Substitutions in a nanobody designed against a YutD family protein

The target was a YutD family protein from the Terrabacteria group, possibly a single domain of it: MIIVNGKVFELVKEYREAFNEQVFREKYTEALDKYDVIVGDISSNILRLKGFTTKDPTSPNYVKNIPDYINESCNYNCPYFILKRVKNNE

The starting nanobody, numbered sequentially rather than by an antibody scheme, was: QVQLQESGGGLVQPGGSLRLSCAASGSTFFLYPYGWYRQAPGKQREQVATIPDDDDTKYADSVKGRFTISRDNAKNTVYLQMNSLKPEDTAVYYCNARDLLPRPGGENSWGQGTQVTVSS

Predicted starting complex, target first:
Amino acid sequence: MIIVNGKVFELVKEYREAFNEQVFREKYTEALDKYDVIVGDISSNILRLKGFTTKDPTSPNYVKNIPDYINESCNYNCPYFILKRVKNNE
Amino acid sequence: QVQLQESGGGLVQPGGSLRLSCAASGSTFFLYPYGWYRQAPGKQREQVATIPDDDDTKYADSVKGRFTISRDNAKNTVYLQMNSLKPEDTAVYYCNARDLLPRPGGENSWGQGTQVTVSS
């Protein structure tokens, strides 16, 4: 469980040990607050974060676009991770 | 890796109906296109229906108009409604989640299958 900005995320996919919690917290911005899925990828030793949604199929950030995003962002075998928002504690 | 479990198979008369379910475990249901495949004894496994996302369904010609694939994202479940069943529909039916994420040796997930038998 990762807690950032009052939100709880679960690490649901990690390839090549891409996830580092400290680096993720440093890269996280409030622009990501509106998304329930976050993809991180590492290209040239730089972590990039992109928000995605499971809730709007017409969005350019709909989760079906994740494979294309990862392919565009990095070469084959690029480290990446995927976080899914879980409900906040009551 | 998503884990898949099929259910809803059984014995049915020609012209009957069955609804197959494929329950996905884990929190990764949203990541994958899904499909139903079938394999009769002595034959190669064949694609029956696919649902790459909520509105892009495709069907084998042999089942068009009789079978409907759907998904319930809230229940992490994929369905195959089979109507007007024929003896040639007899097979083990498998659910499949296709892993499109880039990585070496990416692996599709398969369920264990559910038997559908159509006979008098």

Binding was never measured, and all structures and effects described here are computational predictions.

The first mutant combined P to R at position 52, L to V at 101 and P to K at 102, and was predicted to recognize the target better. In CDR2, where proline had made no stable contact, R52 hydrogen-bonded to the backbone of target K64. In CDR3, V101 kept target P67 but exchanged K13 and I82 for I70 and Y80. K102 gave up the proline's contacts with target I70 and Y80, while its backbone and that of binder L100 formed hydrogen bonds to target N71. The contributions could not be separated, and all three substitutions entered the template, the design on which subsequent mutants were built.

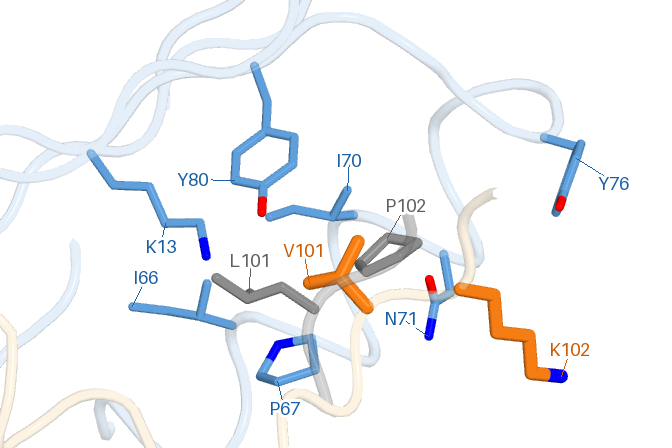
L to V at 101 and P to K at 102 near target P67, I70, N71 and Y80, with old side chains gray, new ones orange and target residues blue. Dashes in these pictures mark polar contacts in a single prediction; the text counts only contacts that most of the models share.

With P to G at position 33 in CDR1, affinity was estimated to be higher than the template's. Neither residue contacted the target steadily, but binder F30 moved from target V37, T54 and K84 onto I66 and I82, and binder L31 reached target K13. A more flexible backbone may have let these hydrophobic side chains settle better. G33 was retained.

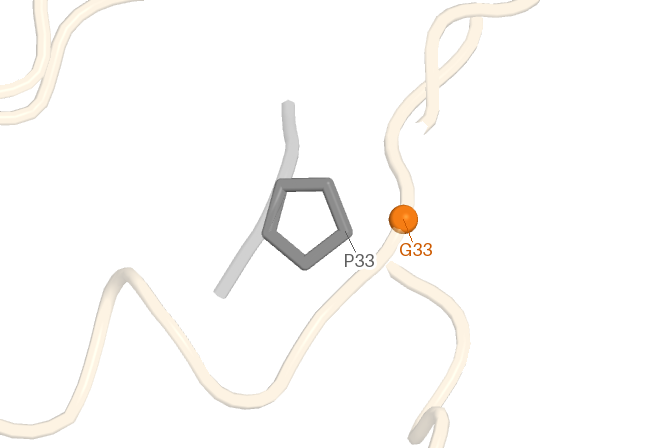
P to G at 33, with no target residue near enough to be drawn.

Changing Y to F at position 34 amounted to an upgrade in predicted binding. This CDR1 residue made no stable target contact with or without its hydroxyl, so the contacts left the gain unexplained. F34 joined the template.

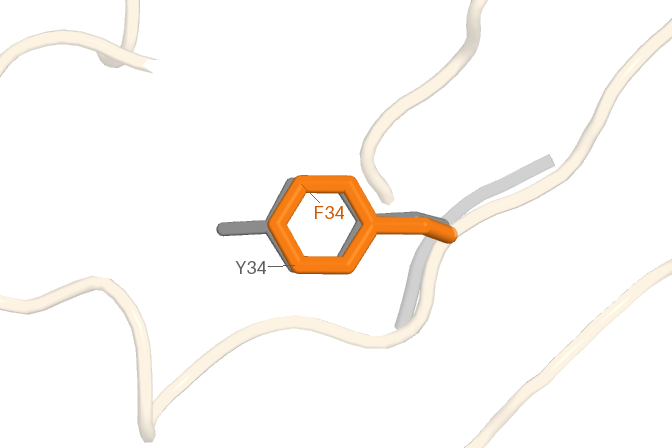
Y to F at 34, with no target residue near enough to be drawn.

When R to T at position 52, L to D at 100 and R to H at 103 were made together, predicted recognition deteriorated sharply. Threonine lost the salt bridge that R52 by then formed with target D68. D100 kept the contacts with target P67 and N71, but put a charge against the nonpolar proline ring. H103 lay on target I70 and Y76 instead of Y15, and the binder shifted its pose. The template was unchanged.

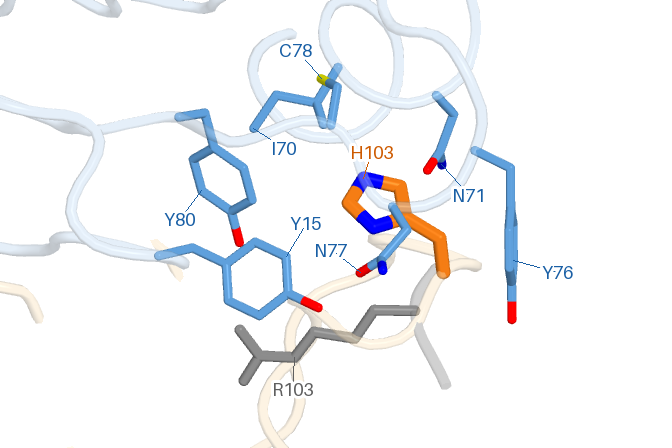
R to H at 103, with target Y15, I70, Y76 and Y80.

For S to A at position 27, R to G at 52 and V to L at 101, affinity was estimated to be far below the template's. A27 still lay against target V12, and L101 reached the same residues as valine. Glycine removed the salt bridge to target D68, and binder D53 now sat near that like charge, a plausible source of repulsion. The mutant was discarded.

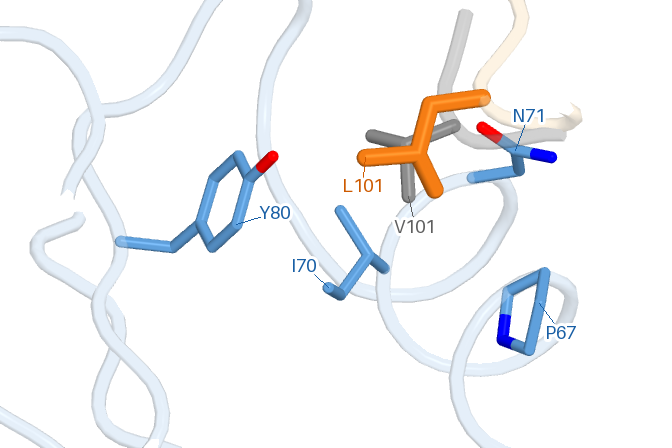
V to L at 101, with target P67, I70, N71 and Y80.

Replacing D with V at position 53 in CDR2 was a major downgrade in modelled binding. Valine packed against target K64, which aspartate had only grazed, and binder R103 gained hydrogen bonds to target N75 and Y80. However, the neighboring R52 lost its salt bridge to target D68, which may have outweighed these additions. D53 stayed.

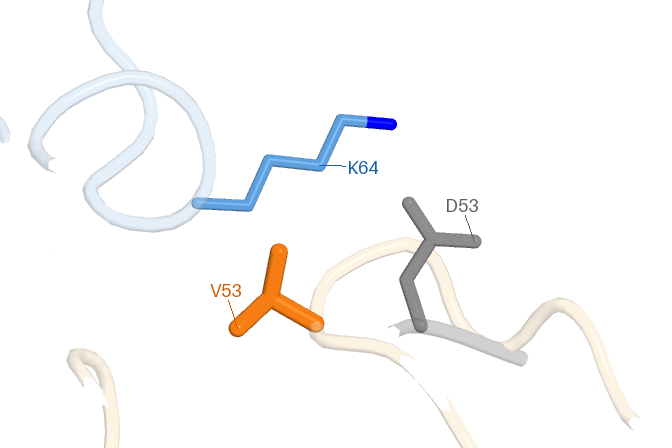
D to V at 53, beside target K64.

With L to H at position 100, recognition was predicted to deteriorate greatly. The backbone hydrogen bond to target N71 survived, but the more polar histidine did not pack on target P67 as leucine had. The salt bridge from binder R52 also disappeared, suggesting that L100 helped to seat the binder on this helix. Leucine was kept.

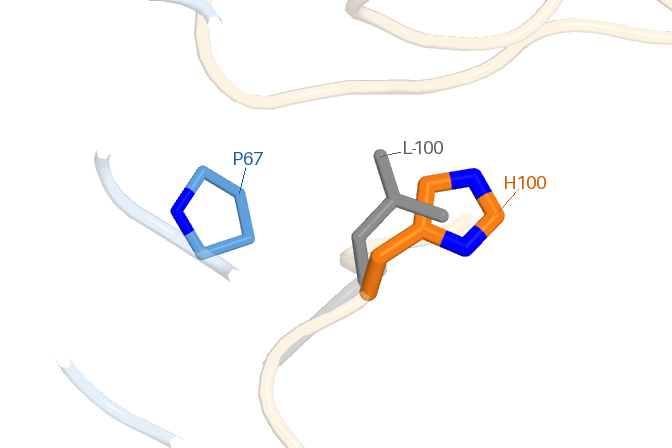
L to H at 100, beside target P67.

The mutant with S to F at position 27, F to I at 30 and R to S at 103 had a lower estimated affinity than the template. Binder positions 27 and 28 both lost target V12. I30 retained target V63 but not I66 or I82, which the larger aromatic ring had spanned, and S103 only brushed target Y15 and Y76. Reduced packing probably accounted for the decline, and none of these was adopted.

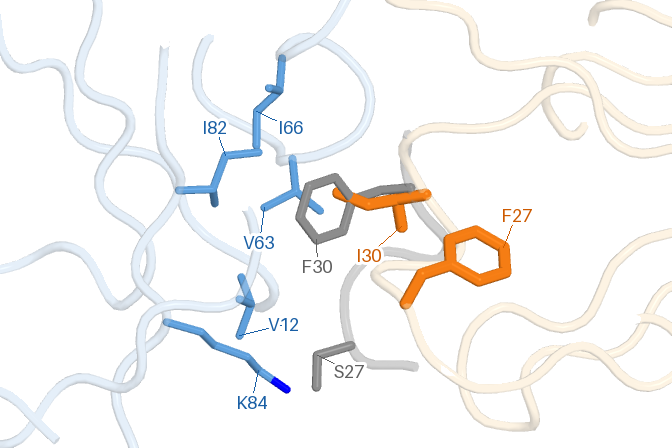
F to I at 30 and S to F at 27, with target V12, V63, I66 and I82.

Together, R to K at position 98, V to I at 101 and G to P at 106 were a downgrade in predicted binding. Positions 98 and 106 had no stable target contact before or after, though they might have affected the shape of CDR3. I101 added target K13, while binder L31 lost that residue and binder F30 lost target I82, so CDR1 may have been displaced. The template stood.

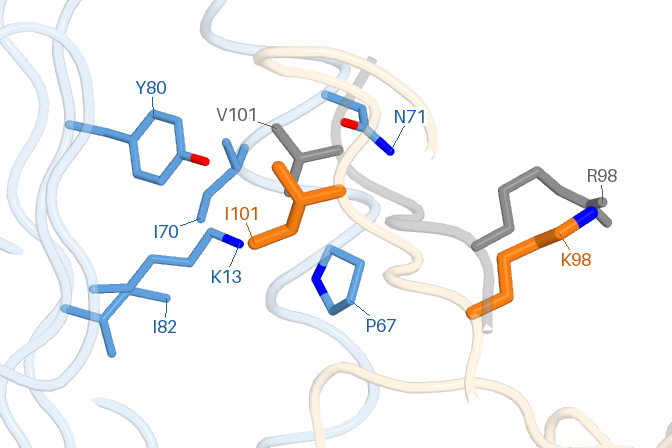
V to I at 101 and R to K at 98, with target K13, P67, I70 and Y80.

Once L to G was introduced at position 100, modelled recognition deteriorated steeply. Like histidine, glycine preserved the backbone hydrogen bond to target N71 but lost the packing on P67, and the salt bridge from binder R52 broke. The hydrogen bond alone thus appeared insufficient, and the substitution was dropped.

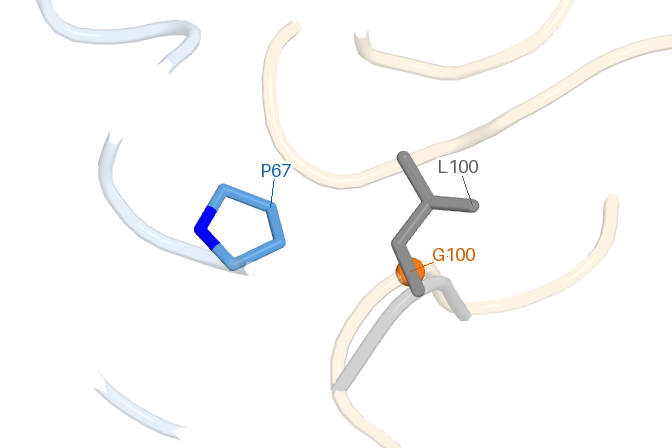
L to G at 100, beside target P67.

With F to E at position 30, D to Q at 53 and K to Y at 102, estimated affinity was much lower than the template's. E30 touched target V63 but lost I66 and I82, a greasy surface ill suited to a carboxylate. Q53 packed on target K64 and Y102 added target Y76, but binder R52 no longer paired with target D68. The combination was not carried forward.

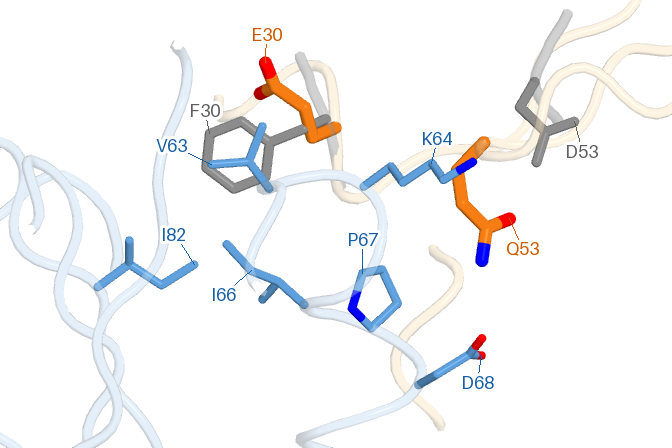
F to E at 30 and D to Q at 53, with target V63, K64, I66, D68 and I82.

On its own, V to L at position 101 was a downgrade in computed binding. Both residues packed on target P67, I70 and Y80, so the contacts did not explain the difference, although the smaller valine may have fitted better. The decline was milder than when A27 and G52 accompanied it, implicating one or both of those in the earlier result. Valine remained.

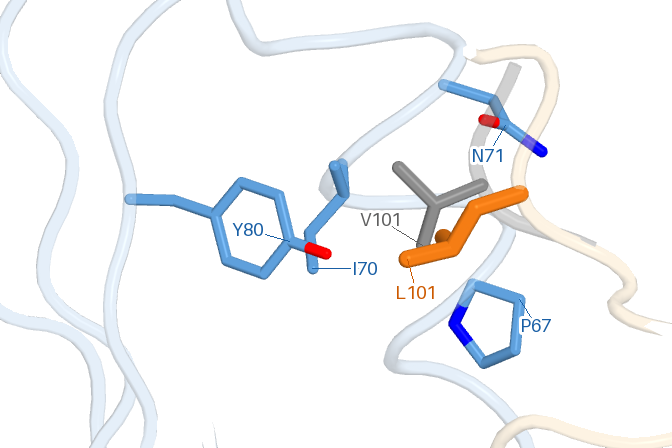
V to L at 101, with target P67, I70, N71 and Y80.

After L to R at position 31 in CDR1, recognition was predicted to deteriorate severely. Leucine had nestled among target K13, P67 and I82, whereas the mutant could not be placed reliably on the target. Arginine would presumably have brought a positive charge into a largely nonpolar site beside a lysine. L31 was kept.

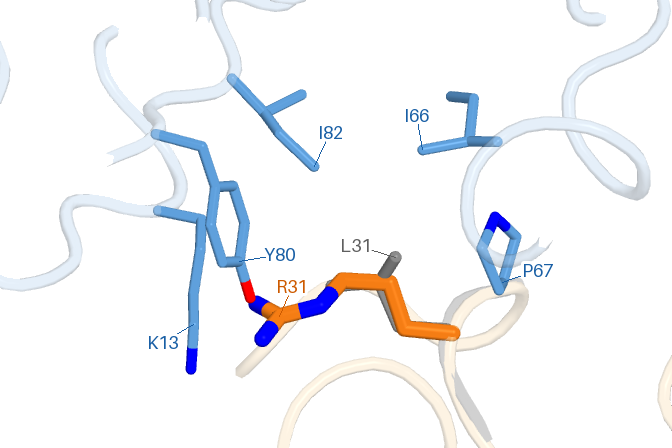
L to R at 31, laid onto the template's pose, with target K13, I66, P67, Y80 and I82.

For D to V at position 99 in CDR3, affinity was estimated to be close to the template's. Aspartate had made only glancing contact with target K13 and Y80, and valine with Y80 alone. Binder E107 formed a salt bridge with target K13, perhaps compensating for the removed charge. The template kept D99.

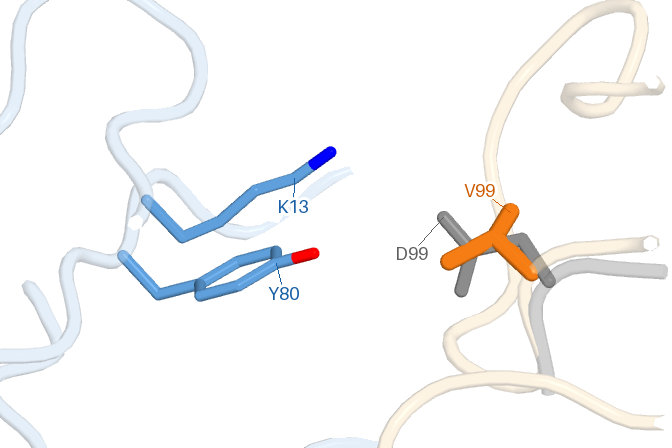
D to V at 99, with target K13 and Y80.

The combination of D to N at position 53, K to G at 102 and P to R at 104 was a large downgrade in predicted binding. N53 hydrogen-bonded to the backbone of target K64, but binder R52 again lost target D68. G102 kept the backbone hydrogen bond to target N71 without the packing, and R104 abandoned target Y76 and N77, on which proline had rested. Any of these losses could have contributed, and the mutant was set aside.

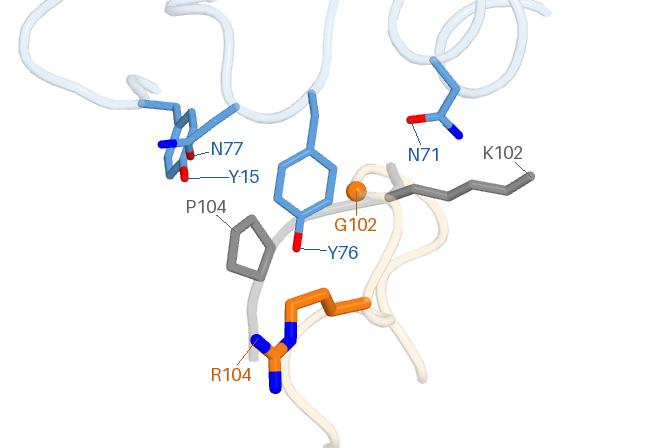
K to G at 102 and P to R at 104, with target Y15, N71, Y76 and N77.

When V to I was made alone at position 101, predicted recognition deteriorated. Isoleucine kept the contacts with target P67, I70 and Y80, while binder S27 slipped off target V12. Since leucine had also fared worse, size seemed to matter more than branching here. V101 stayed.

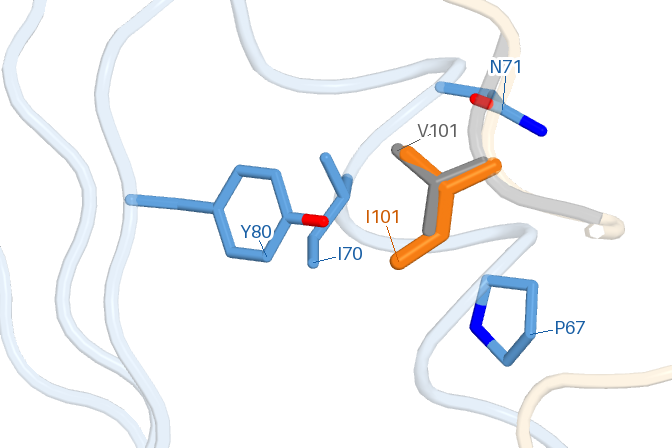
V to I at 101, with target P67, I70, N71 and Y80.

With F to M at position 30, L to Y at 100 and R to Q at 103, estimated affinity fell below the template's. M30 left target V63, I66 and I82 for T54, while Y100 kept target P67 and N71. Q103 moved off target Y15 and hydrogen-bonded to the backbone of I70 and N77. The pose shifted and binder R52 lost its salt bridge, losses that the new bonds apparently did not offset. The template was retained.

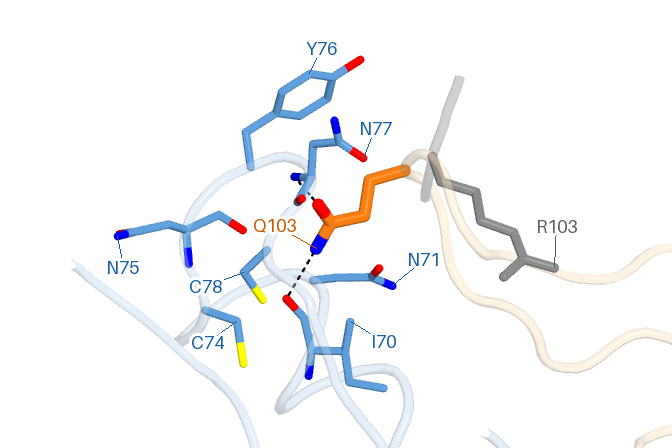
R to Q at 103, with target I70, N71, Y76 and N77.

Changing F to H at position 30 was a severe downgrade in modelled binding. Phenylalanine had covered target V63, I66 and I82, but histidine yielded no dependable binding pose. A ring alone seemed inadequate, probably because imidazole was too small and polar for this patch. F30 was kept.

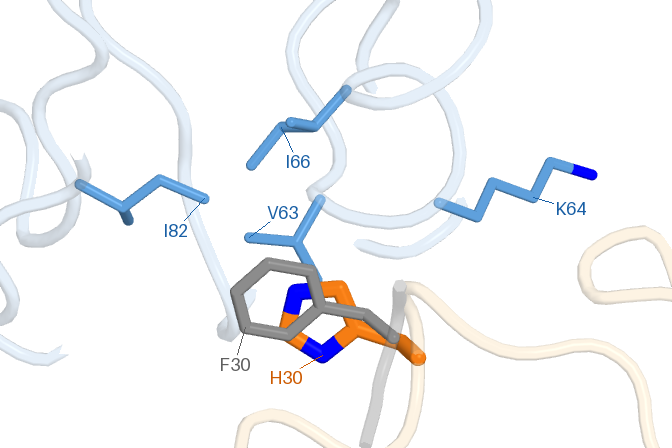
F to H at 30, laid onto the template's pose, with target V63, K64, I66 and I82.

The best design overall was the third mutant, carrying G33, F34, R52, V101 and K102. It was predicted to bind far better than the starting nanobody, with moderate confidence in the interface. Its sequence was: QVQLQESGGGLVQPGGSLRLSCAASGSTFFLYGFGWYRQAPGKQREQVATIRDDDDTKYADSVKGRFTISRDNAKNTVYLQMNSLKPEDTAVYYCNARDLVKRPGGENSWGQGTQVTVSS

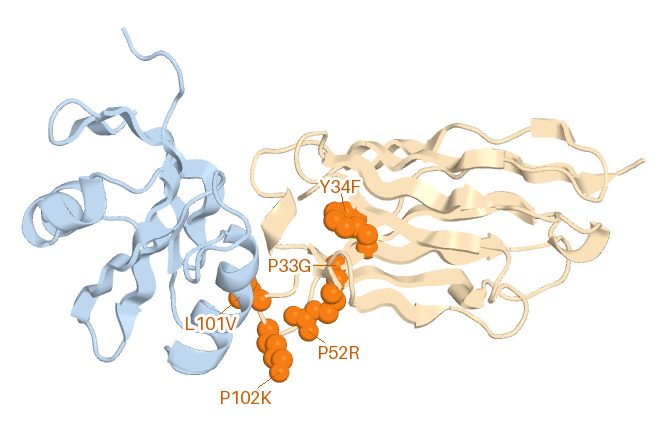
The final complex, with the target pale blue, the binder pale orange and side chains that differ from the start as orange spheres.

The predictions favored a hydrophobic core on the binder: phenylalanine at 30 over target V63, I66 and I82, leucine at 31 among target K13, P67 and I82, leucine at 100 on target P67, and a compact valine at 101 against target P67, I70 and Y80. Around this core they favored R52 pairing with target D68, aspartate beside it at 53, and backbone hydrogen bonds from positions 100 and 102 to target N71. Binder S27 and T28 on target V12, R103 on Y15, and P104 on Y76 and N77 completed the interface, though none was varied alone. G33 and F34 were preferred without touching the target.

The predictions disfavored polar or charged side chains at binder positions 30 and 31, histidine or glycine at 100, and larger aliphatic residues at 101. Every mutant that lost the salt bridge to target D68 was expected to bind more weakly, even where it gained contacts elsewhere.